A nanobody against an Echinicola PAS domain-containing protein

The nanobody covers a surface of this Echinicola PAS domain-containing protein where aromatic side chains lie among polar loops with accessible backbone. All structures, and whether each change helps or harms binding, are computed predictions with no experimental confirmation.

Target sequence: MISNKQLKYSHKKTPLKCWDIYIQSVFSKKLPSSLEKDQATLEYFESRFNWSTGLDMLKESYDALVLTDLNESILWVNQGFQKMTGYVPQFAIGKKPSFLQGEDTSPLALRDFKKKLAVDSPFRLKLINYKFDQSPYLCEIHIFPMKNESGNTSHLLALETEI

Starting nanobody: QVQLQESGGGLVQAGGSLRLSCAASGNIDDDYQMGWYRQAPGKERELVAGILGGDIAQYADSVKGRFTISRDNAKNTVYLQMNSLKPEDTAVYYCAVAKLNTGPPFRRTTYWGQGTQVTVSS

In silico complex, binder last:
């Protein structure tokens, strides 16, 4: 009986403190808290950049998160990015995600990406990328344009899954 | 186009040290990722340590704190200092360099050395 609202309710004073302690202990031992960390980090960016889009996309399944500006320069990646790709965030931040591409990455998929990006709506694509250990992997990428208060896209958020 | 010459392998007692070197022909710049891999008998090849532009080093968990990767760009050489060696470190060690994709055409080219044997006796 842990819910999304229960994470928001950690601030509520209730007679459930013993259950809160127990639930935290169980989940900290058995479940990674990566989703909780991802949510908190993206809520920070949402507040800092005044995104109007919201964060409902985080309900989808993903292995990695990549946040970029409109020049595709990486601003942030989550822990799952390092697990999936093998590259530490310190190297990835400031780079374009194209550094992961290589010989088997489809030029047609990249052209499709550019065309879909111009539509300014969420979209999916699949690319072959390469890990730090040189192994190729197929990556499904779900791109969300993140809009600011003025209704303009200011950032791109990618939810990535290794297939 | 890039050729790699490994050296420094050999037989060493447990607890000892070795330093591997890999000299690369041609210009290696910050767009190249350089690394050491190993393959023990009956096992798949695994990344041991890698070094990226800006001297960002990454290590396999099994070698953290014992191994140090470094590079000398003036000599186009990457090094692996291996301390506190264990029998499970016994393997053929391969140097590799990969040119990361920086734009079209999208080509990632990886060059491998011939390998150097490291044997750690107990």
């Amino acid at each position: 009986m842990i819910s999304n609202k229960q994470l928001k309710y950690s601030h509520k004073k209730t007679p459930l403190k013993c259950w809160d302690i127990y639930i935290q202990s169980v989940f900290s031992k058995k479940l990674p808290s990566s989703l909780e960390k991802d949510q908190a980090t993206l809520e920070y960016f949402e507040s800092r950049f005044n995104w109007s889009t919201g964060l409902d996309m985080l309900k989808e399944s993903y292995d990695a998160l990549v946040l970029t500006d409109l020049n595709e320069s990486i601003l942030w990646v989550n822990q799952g990015f390092q697990k999936m790709t093998g590259y530490v965030p310190q190297f990835a931040i400031g780079k374009k995600p194209s550094f992961l591409q290589g010989e088997d990455t489809s030029p047609l998929a990249l052209r499709d990406f550019k065309k879909k990006l111009a539509v300014d709506s969420p979209f999916r694509l699949k690319l072959i990328n390469y890990k730090f250990d040189q192994s190729p992997y197929l990556c499904e990428i779900h791109i969300f344009p993140m809009k600011n208060e003025s209704g303009n896209t200011s950032h791109l958020l990618a939810l990535e899954t290794e297939i | 186009q890039v050729q790699l010459q490994e050296s420094g392998g050999g037989l060493v007692q447990a607890g000892g040290s070795l330093r591997l070197s890999c000299a690369a022909s041609g210009n290696i710049d910050d767009d190249y990722q350089m690394g050491w891999y190993r393959q023990a008998p009956g096992k798949e090849r695994e990344l041991v340590a890698g070094i990226l532009g800006g001297d960002i080093a990454q290590y396999a968990d099994s070698v953290k704190g014992r191994f140090t990767i470094s590079r000398d760009n003036a000599k186009n050489t990457v090094y692996l200092q291996m301390n506190s060696l264990k029998p499970e470190d016994t393997a053929v060690y391969y140097c590799a360099v990969a040119k990361l994709n920086t734009g079209p055409p999208f080509r990632r080219t990886t060059y491998w050395g011939q390998g150097t044997q490291v044997t750690v006796s107990s």

Numbering is sequential along each chain, not an antibody scheme. Initially, binder Q33, L47 and L52 gather around target F132, with L52 also meeting target Y87 and F91. From CDR3, N101 hydrogen-bonds to target S98 and Q101, while R108 links target Y87, K131 and Q134.

1. N101T, R107I and R108K in CDR3 give a large predicted loss, and the nanobody cannot be placed reliably. Binder R107 only grazes the target beforehand, but N101 and R108 both supply hydrogen bonds. Lysine keeps the charge without arginine's branched set of donors, so it may fail to bridge target Y87, K131 and Q134.

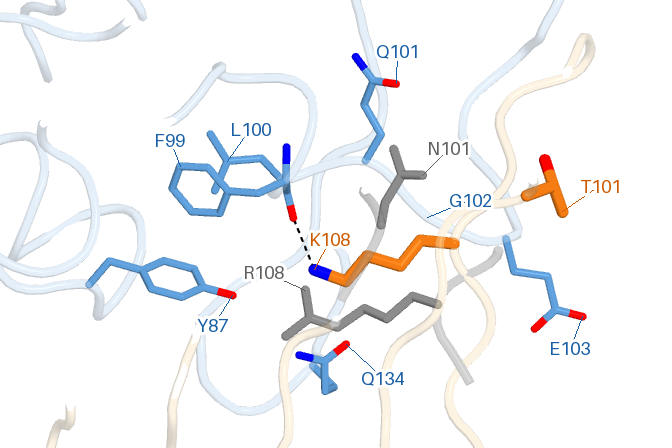
R108K and N101T, with old side chains gray, new ones orange, and target residues including Y87, Q101 and Q134 blue. These views use one predicted model apiece and draw its polar contacts as dashes; a bond that most other predictions lack is treated as absent in the text.

2. G54E, Q58K and P105G are predicted to be tolerated, with no gain, so the starting design stays. In CDR2, K58 still bonds to the target's G86 backbone and rests on F132, but lets go of V88. Binder positions 54 and 105 make no lasting contact before or after.

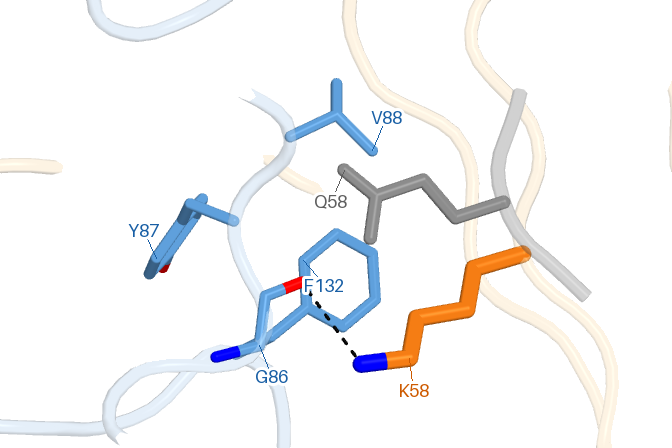
Q58K beside target G86, Y87, V88 and F132.

3. With G50D, F106V and T110G, the nanobody is much less likely to bind, by the model. No dependable complex emerges. Binder G50 lies just against target F132, where an aspartate would plausibly be crowded and poorly solvated. T110G removes a side chain bonded to target Q134, and F106V shrinks one resting on target L110.

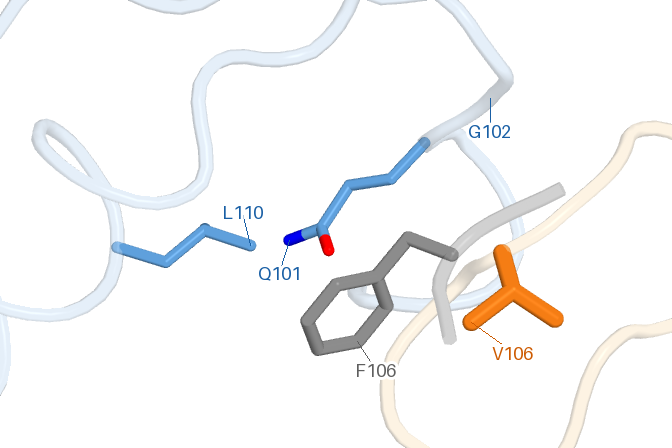
F106V with target Q101, G102 and L110.

4. Q33L, I51D and L52I are predicted to be severely damaging, leaving the binding mode uncertain. Leucine cannot reproduce the side-chain hydrogen bonding of CDR1's Q33 at target Y87 and F132. In CDR2, L52I reshapes a contact with the aromatic patch, while I51D may disturb the nanobody's own packing.

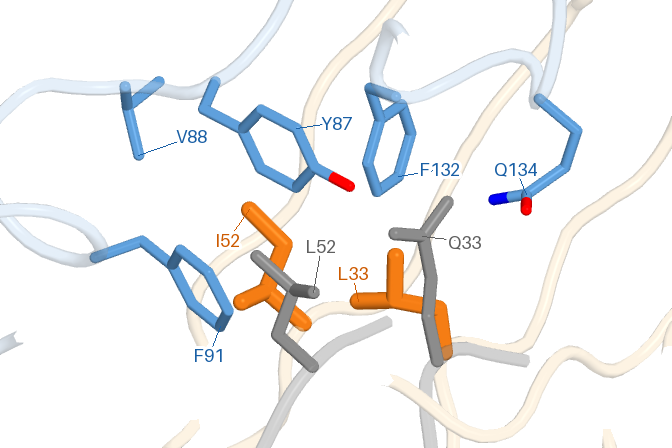
Q33L and L52I near target Y87, F91 and F132.

5. L100V, R108D and T110N bring a large predicted loss, with no trustworthy placement. R108D shortens and reverses the charge of the residue bonded to target Y87, K131 and Q134. That is a likely cause, although the other mutations also alter residues touching target F91 and Q134.

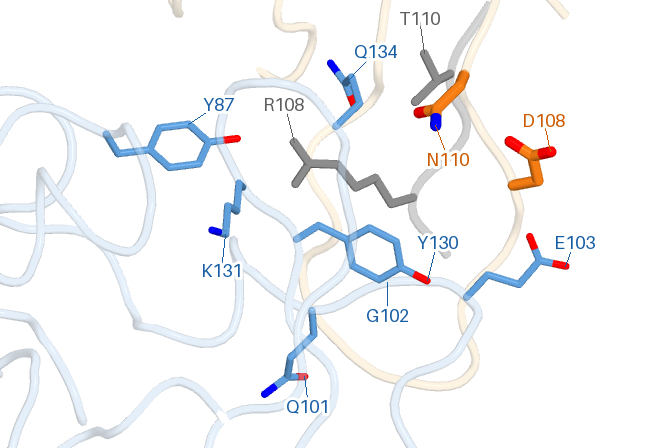
R108D and T110N laid onto the earlier design's pose, with target Y87, K131 and Q134.

6. The modelled interface deteriorates with L52V, G54E and Q58N. Binder V52 still meets target F91 and F132 but no longer Y87, and N58 keeps target G86 and F132 but loses V88. Since V88 is released without cost in round 2, the shorter reach at 52 is the likelier explanation.

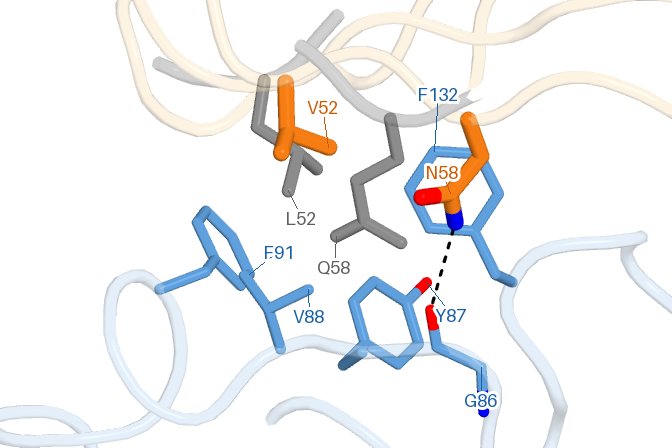
Q58N and L52V with target G86, Y87, V88, F91 and F132.

7. I51T, I56F and R108A make binding far less likely, by the model, and no convincing arrangement is found. Alanine removes the side chain with which binder R108 reaches target Y87 and Q134. A bulkier residue at binder position 56, against target Q90 and F91, could add to the problem.

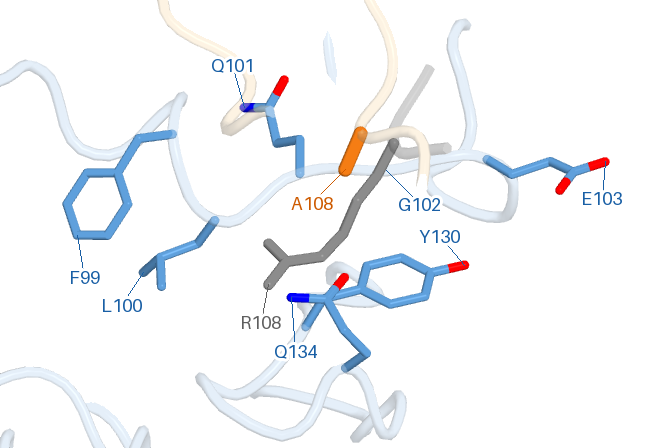
R108A with target residues including F99, Y130 and Q134.

8. G53D, L100N and T110S leave predicted binding about level and are not kept. Binder D53 forms a salt bridge with target K95, while N100 and S110 disengage from target F91 and Q134. The nanobody shifts, bringing its P104 against target L100 and Q101 but breaking its Q33 hydrogen bonds. Gains and losses may cancel.

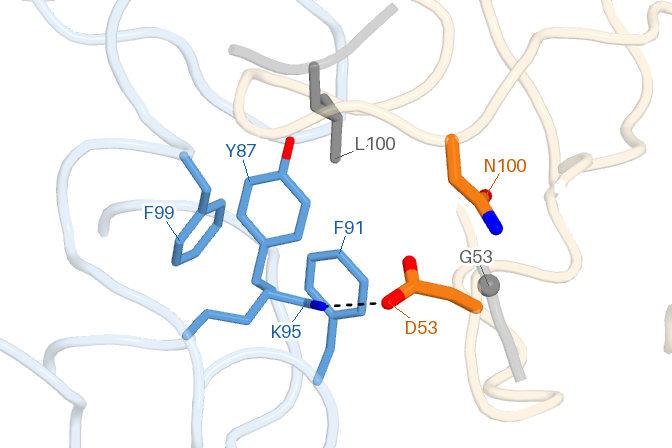
G53D and L100N with target Y87, F91, K95 and F99.

9. G54E, A98V and F106G give a predicted gain, making this the best design so far. Binder V98 now sits against target Q134, G106 gives up target L110, and E54 has no steady partner. Elsewhere, binder D31 pairs with target K95 and R108 adds target F99 and G102, though N101 loses its bond to target Q101. Glycine may let CDR3 settle differently, but no mutation is tested alone.

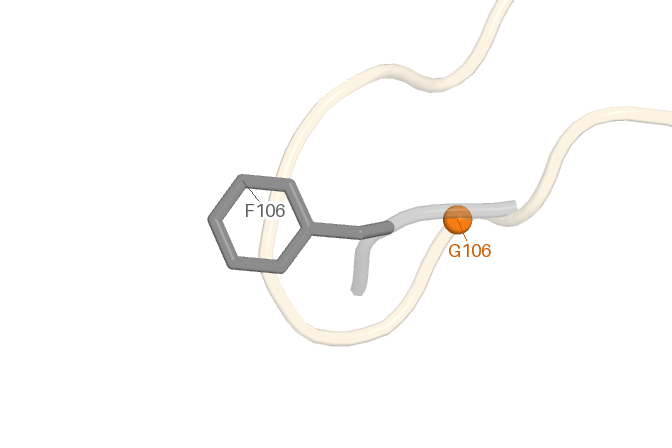
F106G, with the old binder laid onto the new pose and no target residue near enough to draw.

10. D31I, Q58K and P105G are predicted to be advantageous and are carried forward too. Binder I31 forfeits the salt bridge to target K95, but neighbouring Y32 now lies against target F91 and F99 and bonds to the F99 backbone. K58 retains target G86 and F132, while binder V98, L100 and N101 shed contacts. Q58K and P105G appear in the neutral round 2, which points toward D31I, although the changed CDR3 could also matter.

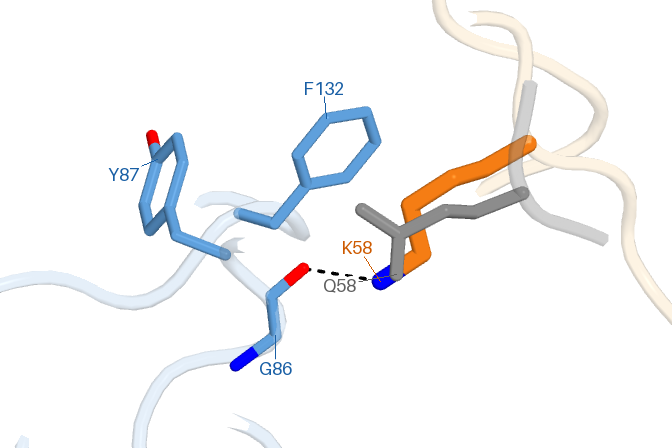
Q58K beside target G86, Y87 and F132.

11. A large predicted loss follows L52R, G53K and V98I, and the complex is poorly defined. Arginine puts a charge where binder L52 nestles among target Y87, F91 and F132, which probably suits those rings less well. Binder K53 might also be repelled by target K95.

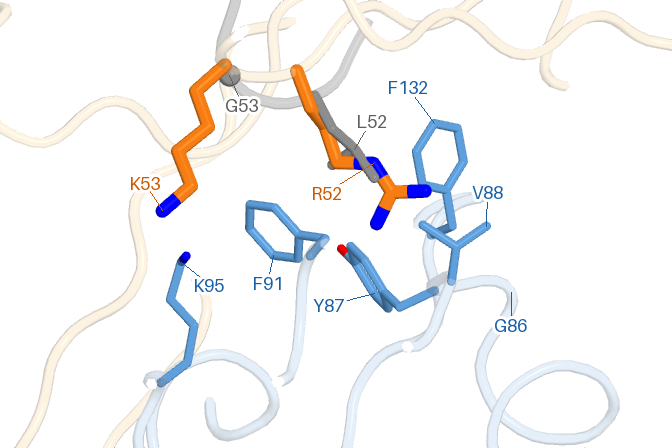
L52R and G53K laid onto the earlier design's pose, with target Y87, F91, K95 and F132.

12. With Y32L, I51V and I56N, the modelled interface deteriorates. Binder L32 touches target F91 and K95 but loses both the packing and the hydrogen bond at F99. N56 leaves target Q90 and only brushes V88, while position 51 stays marginal. The losses at 32 and 56 could each contribute.

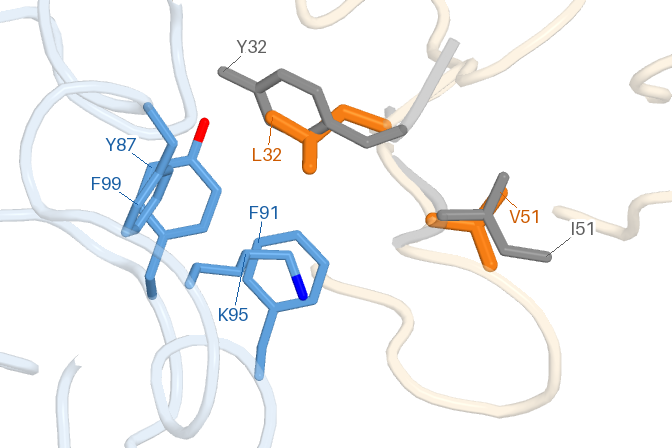
Y32L and I51V with target Y87, F91, K95 and F99.

13. G50E, G106V and R107K are predicted to be strongly damaging, with no reliable pose. In the best design so far, R107 lies along target Q101 and G102 and bonds to the G102 and T105 backbone, which lysine may not manage. Glutamate at 50 again places bulk and charge beside target F132.

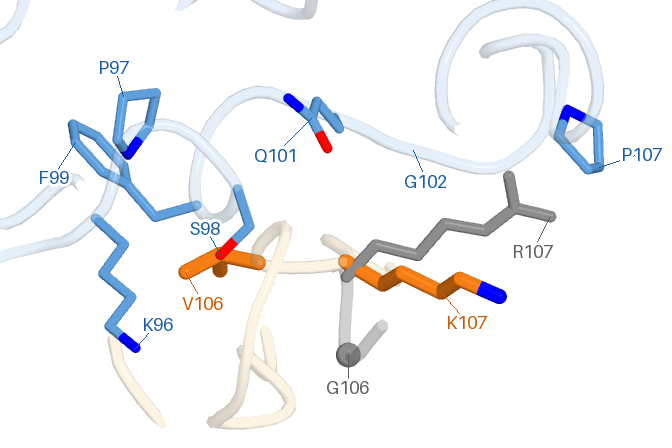
R107K and G106V laid onto the earlier design's pose, with target S98, Q101 and G102.

14. Y32M, K58V and R108Q make the modelled interface deteriorate sharply. Binder Q108 keeps bonds to target F99, Q101 and Q134 but loses those to Y87, Y130 and K131, along with arginine's packing. M32 trades target F99 for Y87, and V58 drops the bond to target G86. Binder Q33 and Y37 also lose hydrogen bonds, suggesting a wider loosening.

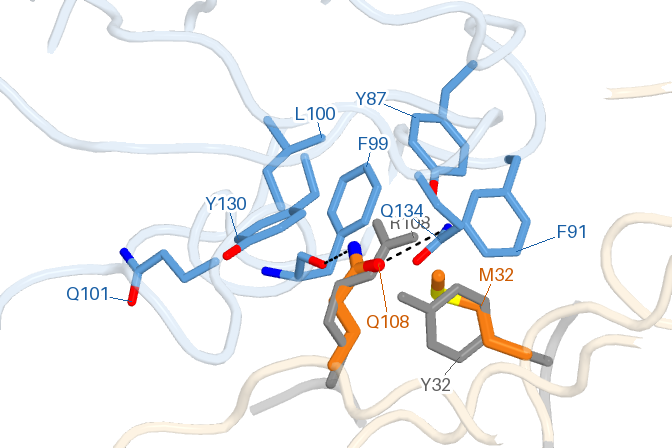
R108Q and Y32M, with the old binder laid onto the new pose, near target Y87, F99 and Y130.

15. After Y32R, G50L and R108F, the nanobody is much less likely to bind, by the model, and its position is unresolved. Phenylalanine offers none of R108's side-chain hydrogen bonds, and Y32R removes the ring lying on target F91 and F99. Leucine at 50, though uncharged, may crowd target F132.

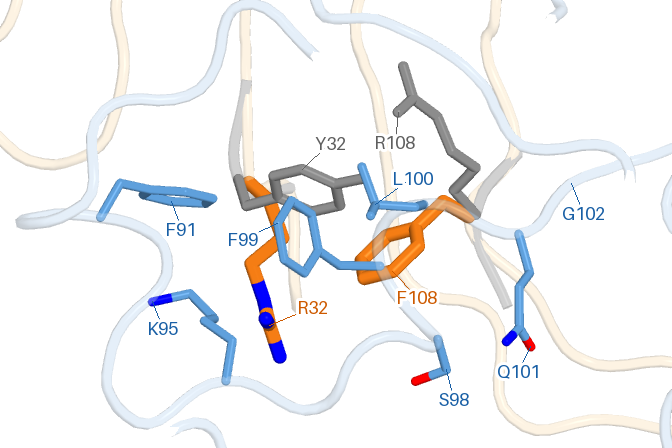
R108F and Y32R laid onto the earlier design's pose, with target F91, F99 and Q101.

16. G106T, R107L and T110R produce a large predicted loss. Binder L107 touches target S98 instead of holding the G102 and T105 backbone, and T106 finds no steady partner. R110 still engages target Q134, but binder Y37 loses its bond there, and R108 loses contacts with target F99 and L100. CDR3 appears less well seated.

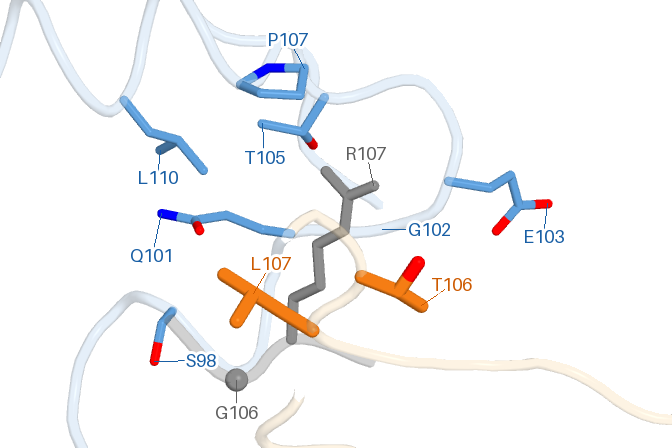
R107L and G106T with target S98, Q101, G102 and T105.

The best design overall comes from round 10 and carries D31I, G54E, Q58K, A98V, P105G and F106G. It shows a large predicted gain over the start, with a confidently modelled interface.

Final nanobody: QVQLQESGGGLVQAGGSLRLSCAASGNIDDIYQMGWYRQAPGKERELVAGILGEDIAKYADSVKGRFTISRDNAKNTVYLQMNSLKPEDTAVYYCAVVKLNTGPGGRRTTYWGQGTQVTVSS

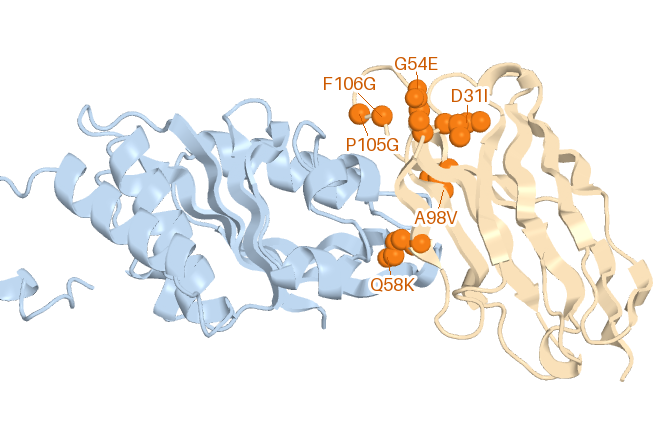
The final complex, with the target pale blue, the binder pale orange and side chains that differ from the start as orange spheres.

The predictions favor a binder that covers the target's aromatic patch and hydrogen-bonds to the surrounding backbone, though mutations always come in groups, so preferences at single positions are inferences. Against target Y87, F91, F99 and F132, they favor a hydrogen-bonding aromatic at binder 32, leucine at 52 and a polar glutamine at 33. At the rim, binder 56 suits isoleucine, and 58 a long donor, glutamine or lysine, reaching target G86. In CDR3, they favor arginine at 107 and 108 for backbone bonding, possibly helped by flexible glycines at 105 and 106. Binder T110 and framework Y37, L47 and W112 complete the cover of target F132 to Q134.

The changes to avoid, by the model, are replacing either arginine, even with lysine, adding a side chain at binder 50, shortening or charging L52, and removing the ring of Y32.